User: The target is a YkgJ family cysteine cluster protein from Candidatus Hadarchaeia: MNLRYPKNVHFECQRCAKCCGDGSHRGRNILLLEPEVKQISEATGSRPLSFASHSSSVQPYRYRMKKRGGKCVFLYGKACRIYKTRPLICNFYPFSLKRCNNGYKFEVSQECPGIGLGSALKESDFKEMFEKARKILQSS

The starting minibinder is: NMNDEEEDALFTLTMLYLLSEYYPSSFKTEAEIDAFFEEEAKLYSPKYRKKMKKMKENFKKEFRAQ

The two are predicted to dock like this:
Amino acid sequence: MNLRYPKNVHFECQRCAKCCGDGSHRGRNILLLEPEVKQISEATGSRPLSFASHSSSVQPYRYRMKKRGGKCVFLYGKACRIYKTRPLICNFYPFSLKRCNNGYKFEVSQECPGIGLGSALKESDFKEMFEKARKILQSS
Amino acid sequence: NMNDEEEDALFTLTMLYLLSEYYPSSFKTEAEIDAFFEEEAKLYSPKYRKKMKKMKENFKKEFRAQ
């Protein structure tokens, strides 16, 4: 079983906010762990149920970020109010994980205008993303 | 090279992304949900069978509620 990552990928967030709302061909479904909800609540002073609803669909992801007009409730203009405390699914964007024949692989969403810009990502950057996610999952 | 804890984390994160892409409203019938999860379950170790069955039943509950 192995973990593969894309090679020769450049990325720099352009703060365009495309990841913060529904697209024309897909919805944006931001699933949250309880530790992530607590962190956002502490950072914003907002009660959890003011920005998230319960979801029973995906343990351990018991919460779903609320949307206003198809956009995350923390998106103001093109600015994410919680950028520094983004949950896993937002922090990994434009990257995700998928099952493949020999294990698992990181995938990249081509909808992100930051792909192709900035510094080249290395294997260590993807390993760091995975290690951060493992830590949060262990605390759940 | 991958230990059990790392594989469990990869499974959980992969399911996060899979299920964030598919709302219950992406399906017309419960039979479609059953078929989707049946095919996905074949891709993973049998040790995740119970977890995937629970995820499917929770997904169907949310489907019925919409």
């Amino acid at each position: 079983m192995n973990l593969r990552y894309p090679k020769n990928v450049h990325f720099e967030c352009q703060r365009c906010a495309k990841c913060c709302g529904d697209g024309s061909h897909r919805g944006r479904n931001i699933l949250l762990l309880e530790p992530e909800v607590k962190q956002i609540s502490e950072a914003t002073g907002s009660r959890p149920l003011s920005f998230a609803s319960h979801s029973s669909s995906v343990q351990p992801y018991r919460y779903r970020m609320k949307k206003r007009g198809g956009k995350c409730v923390f998106l103001y203009g093109k600015a994410c109010r919680i950028y520094k405390t983004r949950p896993l699914i937002c922090n990994f964007y434009p990257f995700s994980l998928k099952r493949c024949n020999n294990g698992y692989k990181f995938e990249v969403s081509q909808e992100c205008p930051g792909i192709g810009l900035g510094s080249a990502l290395k294997e260590s950057d993807f390993k760091e993303m995975f290690e951060k996610a493992r830590k949060i999952l262990q605390s759940s | 090279n991958m230990n059990d804890e790392e594989e469990d984390a990869l499974f959980t994160l992969t399911m996060l992304y899979l299920l964030s892409e598919y709302y219950p409203s992406s399906f017309k019938t419960e039979a479609e949900i059953d078929a989707f999860f049946e095919e996905e379950a074949k891709l993973y170790s049998p040790k995740y069978r119970k977890k995937m069955k629970k995820m499917k039943e929770n997904f169907k509950k949310e489907f019925r509620a919409q």

Every structure and binding outcome here comes from computation rather than experiment.

Does changing binder methionine 2 to tyrosine improve attachment?

Advisor: No, predicted binding is about as before. Tyrosine keeps target Met1 and Asn2 and adds Leu3, without evident benefit. The start remains the template, the best design so far.

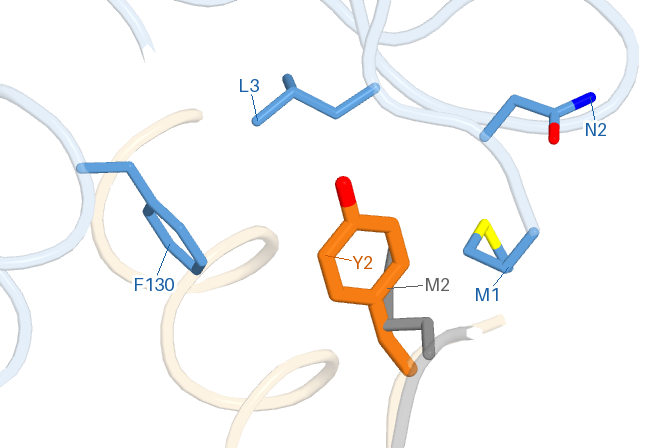
Methionine 2 (gray) to tyrosine (orange), with target Met1, Asn2 and Leu3 (blue). These views use one predicted model apiece and draw its polar contacts as dashes; the text counts only contacts that most of the models share.

User: Is glutamate 6 to arginine, with phenylalanine 11 to leucine and tyrosine 23 to methionine, an upgrade?

Advisor: No, it's a large predicted downgrade. Arginine escapes the like charge of target Glu131 but loses contact with Arg134. The other two positions keep their partners, and no single substitution can be blamed.

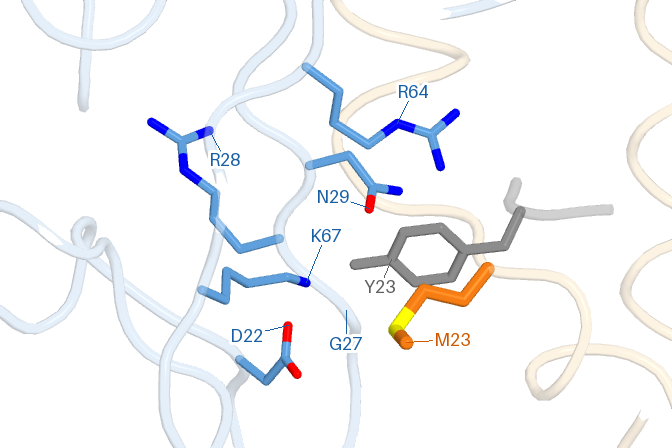
Tyrosine 23 to methionine, with target Asp22, Arg28 and Asn29.

User: Label this step gain, loss or neutral: leucines 10 and 16 to glutamate, and tyrosine 44 to arginine.

Advisor: A large predicted loss. The binder can no longer be placed reliably. The leucines had met hydrophobic target residues, including Phe130 and Ile89, so burying charges there is a plausible cause.

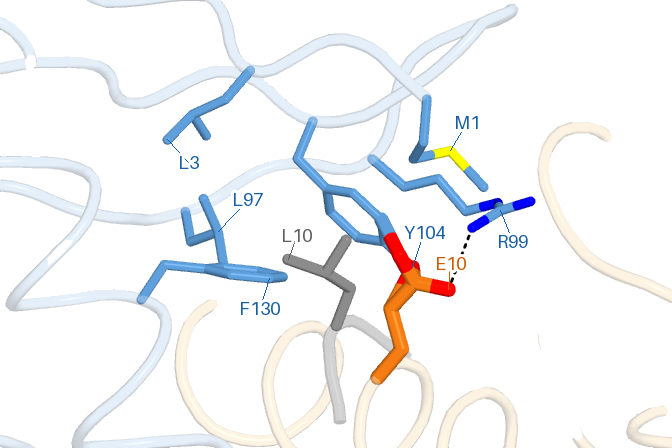
Leucine 10 to glutamate, with target Leu3, Leu97, Tyr104 and Phe130.

User: Does the binder attach better after leucine 10 to tryptophan?

Advisor: No, it is predicted to attach less well. Tryptophan meets the same target residues, but binder Leu13 loses target Leu137 and binder Tyr44 loses target Tyr104. The bulky ring may push its neighbors out of position.

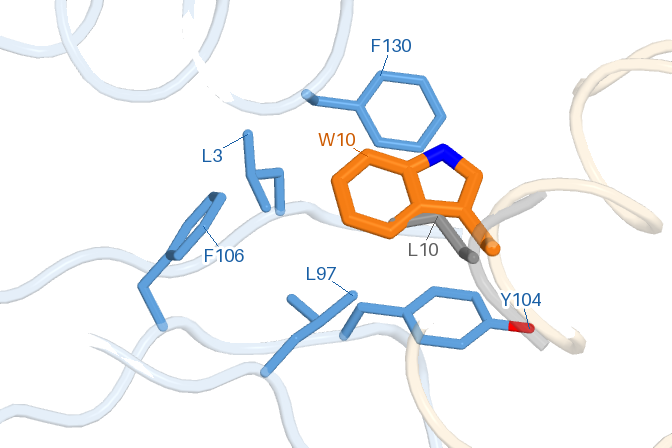
Leucine 10 to tryptophan, with target Leu3, Leu97, Tyr104 and Phe130.

User: Is glutamate 62 to glutamine an upgrade?

Advisor: No, it's a predicted sideways move. Glutamine still touches target Ser57 but gives up the hydrogen bond to it and the salt bridge to Arg64, suggesting neither is essential.

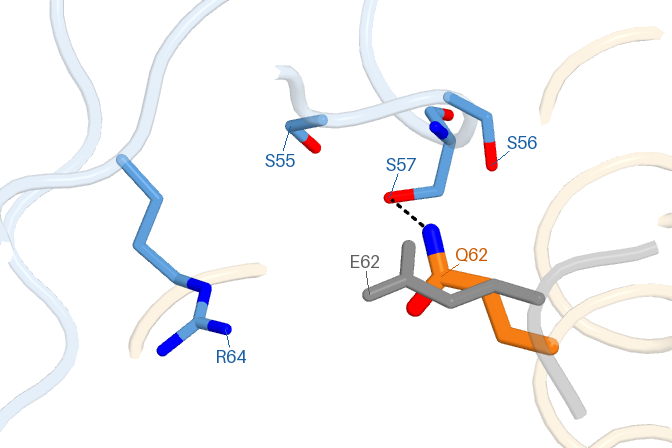
Glutamate 62 to glutamine, with target Ser57 and Arg64.

User: Gain, loss or neutral for tyrosine 17 to methionine?

Advisor: A predicted gain, and this becomes the template. On the first helix, methionine keeps target Phe92, Ser96 and Leu97 while losing Ile89. Binder Thr14 now reaches target Leu97, and binder Ser20 forms a backbone hydrogen bond with target Asn29. A slimmer, flexible side chain may let the helix settle.

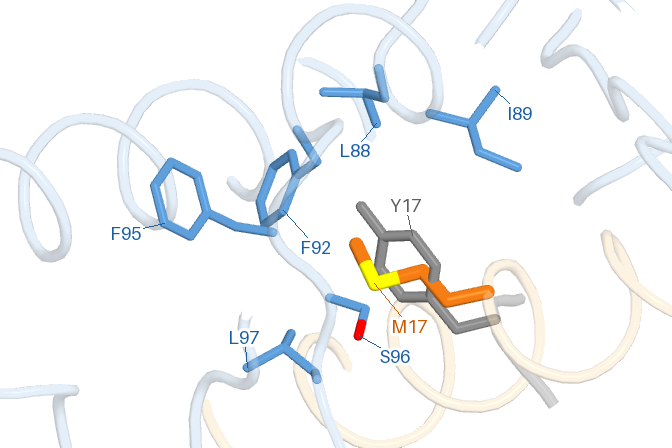
Tyrosine 17 to methionine, with target Ile89, Phe92, Ser96 and Leu97.

User: Does glutamate 6 to glutamine improve attachment?

Advisor: No, computed binding is about as before. The residue shifts from target Arg134 to Phe130, while binder Glu5 and Ala9 settle against that arginine, perhaps compensating.

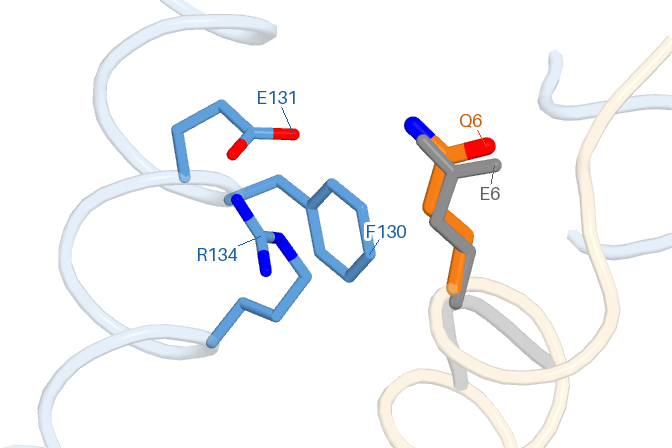
Glutamate 6 to glutamine, with target Phe130, Glu131 and Arg134.

User: Is tyrosine 23 to glycine an upgrade?

Advisor: Yes, it's a predicted upgrade and the new template. This loop position gives up contacts with target Asp22, Gly27, Arg28 and Lys67, yet binder Ser20 gains another hydrogen bond to target Asn29. Removing the ring may let the nearby backbone fit better.

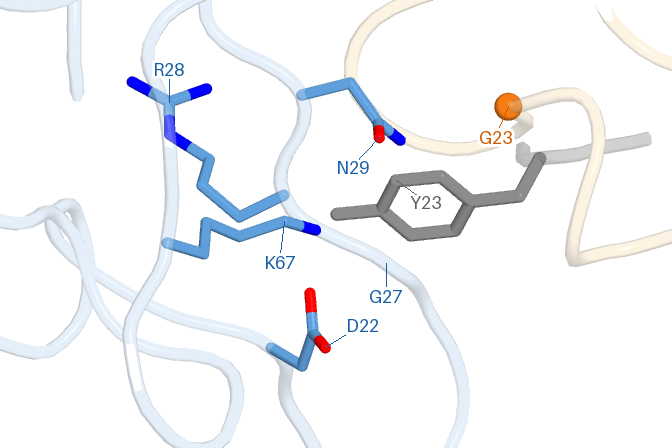
Tyrosine 23 to glycine, with target Asp22, Asn29 and Lys67.

User: How would you label glutamate 6 to methionine, serine 20 to glutamate and leucine 43 to aspartate together?

Advisor: A predicted loss. Binder Met6 reaches target Met1, and binder Glu20 adds a salt bridge to target Arg28, while binder Asp43 retains only its backbone hydrogen bond to target Arg99. The contacts don't single out a cause.

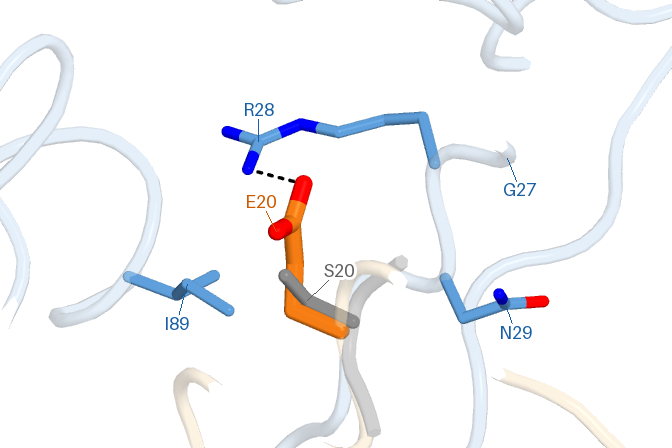
Serine 20 to glutamate, with target Arg28, Asn29 and Ile89.

User: Does the binder attach better after threonine 14 to isoleucine?

Advisor: No, it is expected to attach less well. Isoleucine adds target Arg99, but binder Glu6 and Ala9 leave target Phe130, and binder Ser20 loses a hydrogen bond to target Asn29. Extra bulk may shift the helix.

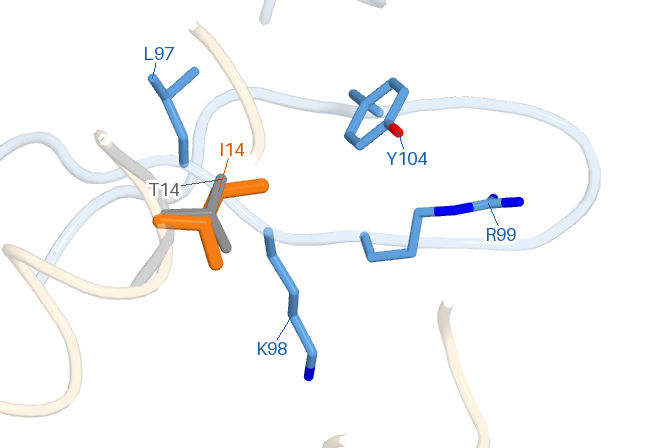
Threonine 14 to isoleucine, with target Leu97, Lys98, Arg99 and Tyr104.

User: Is methionine 2 to serine, with proline 24 to glutamine and tyrosine 48 to leucine, an upgrade?

Advisor: No, modelled binding moves sideways. Serine loses target Met1 and Asn2, glutamine hydrogen-bonds to target Arg64, and position 48 stays peripheral. The effects may be small or may cancel.

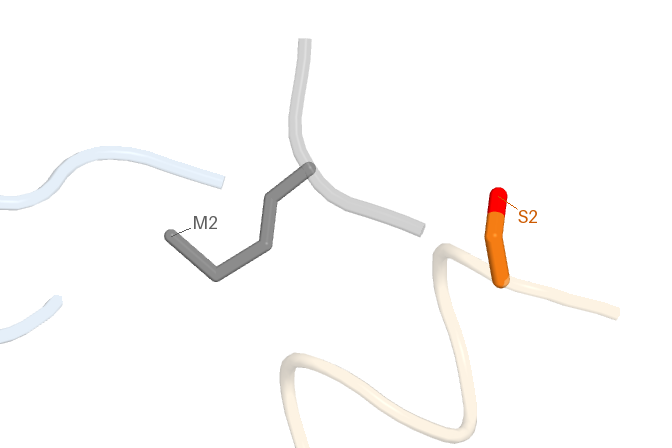
Methionine 2 to serine, with the old binder overlaid on the new pose.

User: Gain, loss or neutral for leucine 19 to lysine?

Advisor: A predicted loss. Leucine rests against target Val58, whereas lysine only grazes that loop, and binder Met55 loses the same valine. This patch seems to prefer a hydrophobic partner.

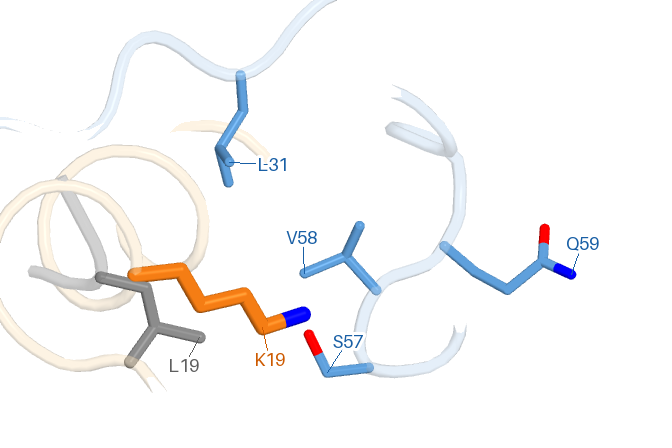
Leucine 19 to lysine, with target Leu31, Ser57, Val58 and Gln59.

User: Does tyrosine 44 to leucine improve attachment?

Advisor: No, predicted binding stays about level. This loop residue keeps target Arg99 and loses Tyr104, so its ring appears dispensable.

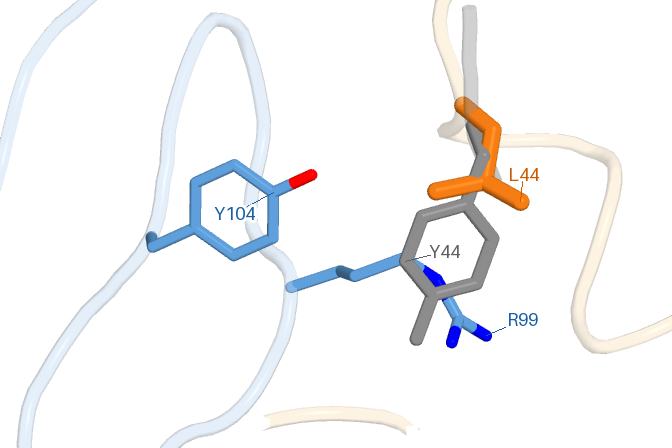
Tyrosine 44 to leucine, with target Arg99 and Tyr104.

User: Is methionine 17 to glutamate an upgrade?

Advisor: No, it's a sideways move in the predictions. Glutamate keeps target Ser96 but loses Phe92 and Leu97, while binder Glu6 gains a salt bridge to target Arg134. Flexibility may matter more than hydrophobicity here. The template keeps methionine.

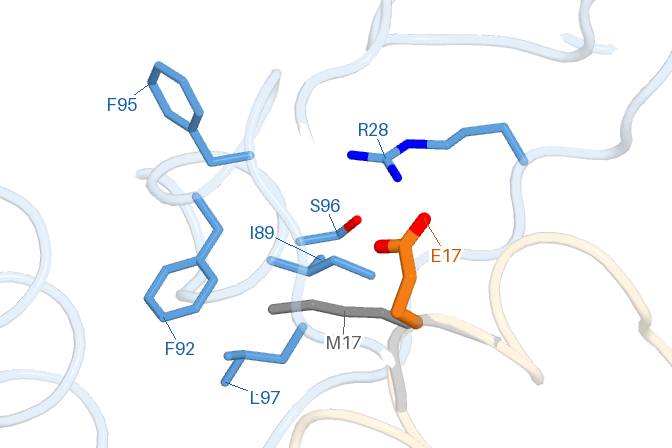
Methionine 17 to glutamate, with target Phe92, Ser96 and Leu97.

User: Label the step combining phenylalanine 11 to glutamine, methionine 17 to leucine and glycine 23 to threonine.

Advisor: A large predicted loss. Leucine keeps methionine's partners, glutamine meets target Tyr104, and threonine meets target Asn29. Further along, binder Glu6 and Ala9 lose target Phe130. The helix may sit differently, though the responsible substitution is unclear.

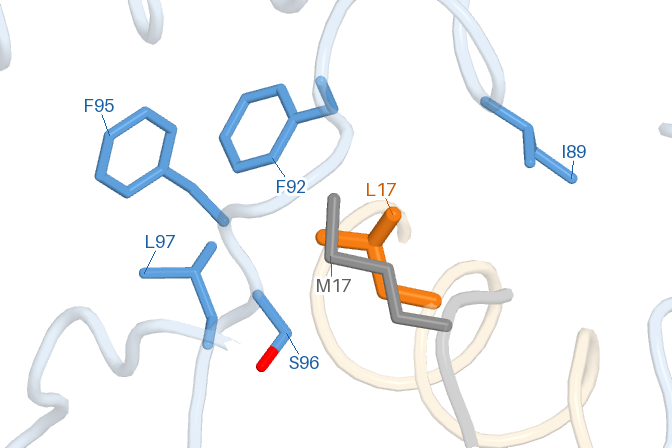
Methionine 17 to leucine, with target Phe92, Ser96 and Leu97.

User: Does the binder attach better after methionine 55 to histidine?

Advisor: No, expected binding is about as before. From the third helix, histidine keeps target Val58, reaches Gln59 and hydrogen-bonds to the Ser57 backbone. The added contacts bring no clear advantage.

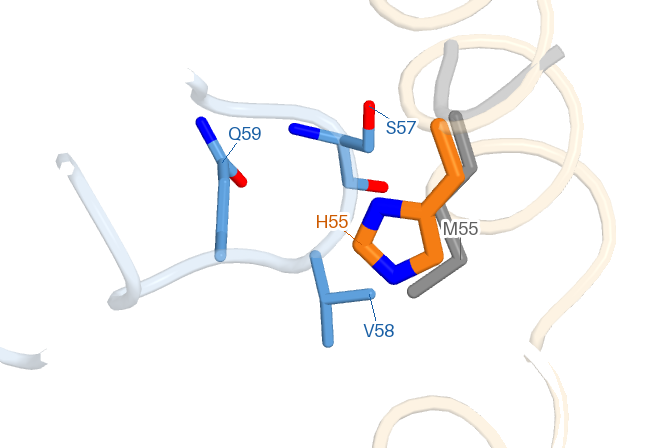
Methionine 55 to histidine, with target Ser57, Val58 and Gln59.

User: Is changing leucines 10 and 16 to alanine, with phenylalanine 11 to methionine, an upgrade?

Advisor: Yes, it's a predicted upgrade, and all three enter the template. Binder Ala10 keeps only target Tyr104 and Phe130, binder Ala16 keeps only target Tyr61, and position 11 stays marginal. Binder Leu13 gains target Phe92, and binder Met2 forms a backbone hydrogen bond with target Met1. Smaller side chains may reseat the helix, but no substitution earns individual credit.

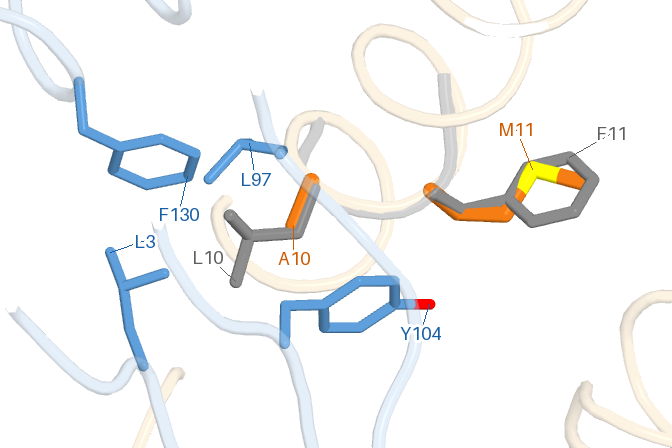
Leucine 10 to alanine and phenylalanine 11 to methionine, with target Leu3, Leu97, Tyr104 and Phe130.

User: Which design is best overall?

Advisor: The latest template, carrying Ala10, Met11, Ala16, Met17 and Gly23, is predicted to bind far better than the start, with a confidently modelled interface: NMNDEEEDAAMTLTMAMLLSEYGPSSFKTEAEIDAFFEEEAKLYSPKYRKKMKKMKENFKKEFRAQ

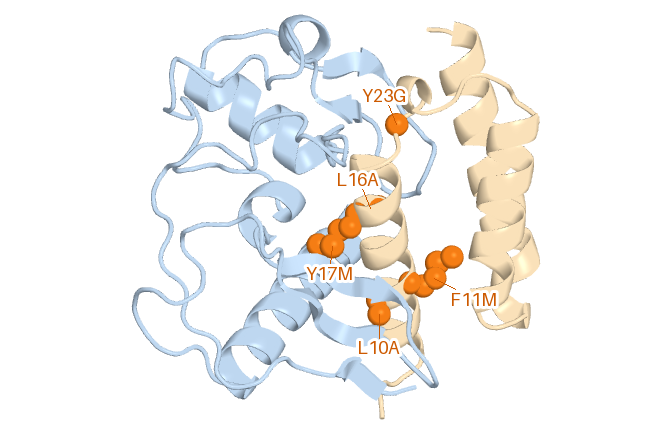
The final complex, with the target pale blue, the binder pale orange and side chains differing from the start as orange spheres.

User: What does this target want from a binder?

Advisor: The predictions favor a first helix with modest side chains facing the target. Binder Ala10, Leu13, Thr14, Ala16 and Met17 cover target Tyr61, Ile89, Phe92, Leu97, Tyr104 and Phe130. They favor a flexible residue at binder position 17, leucine at 19 against target Val58, and glycine at 23, with Ser20 hydrogen-bonding to target Asn29. Binder Glu5 and Glu21 add salt bridges to target Arg134 and Lys98, though neither is tested. Binder positions 2, 6, 44, 55 and 62 tolerate the single substitutions tried.

The predictions argue against tryptophan at 10, isoleucine at 14, lysine at 19 and probably paired glutamates at 10 and 16. How well the whole helix sits appears to matter more than how much any one side chain touches.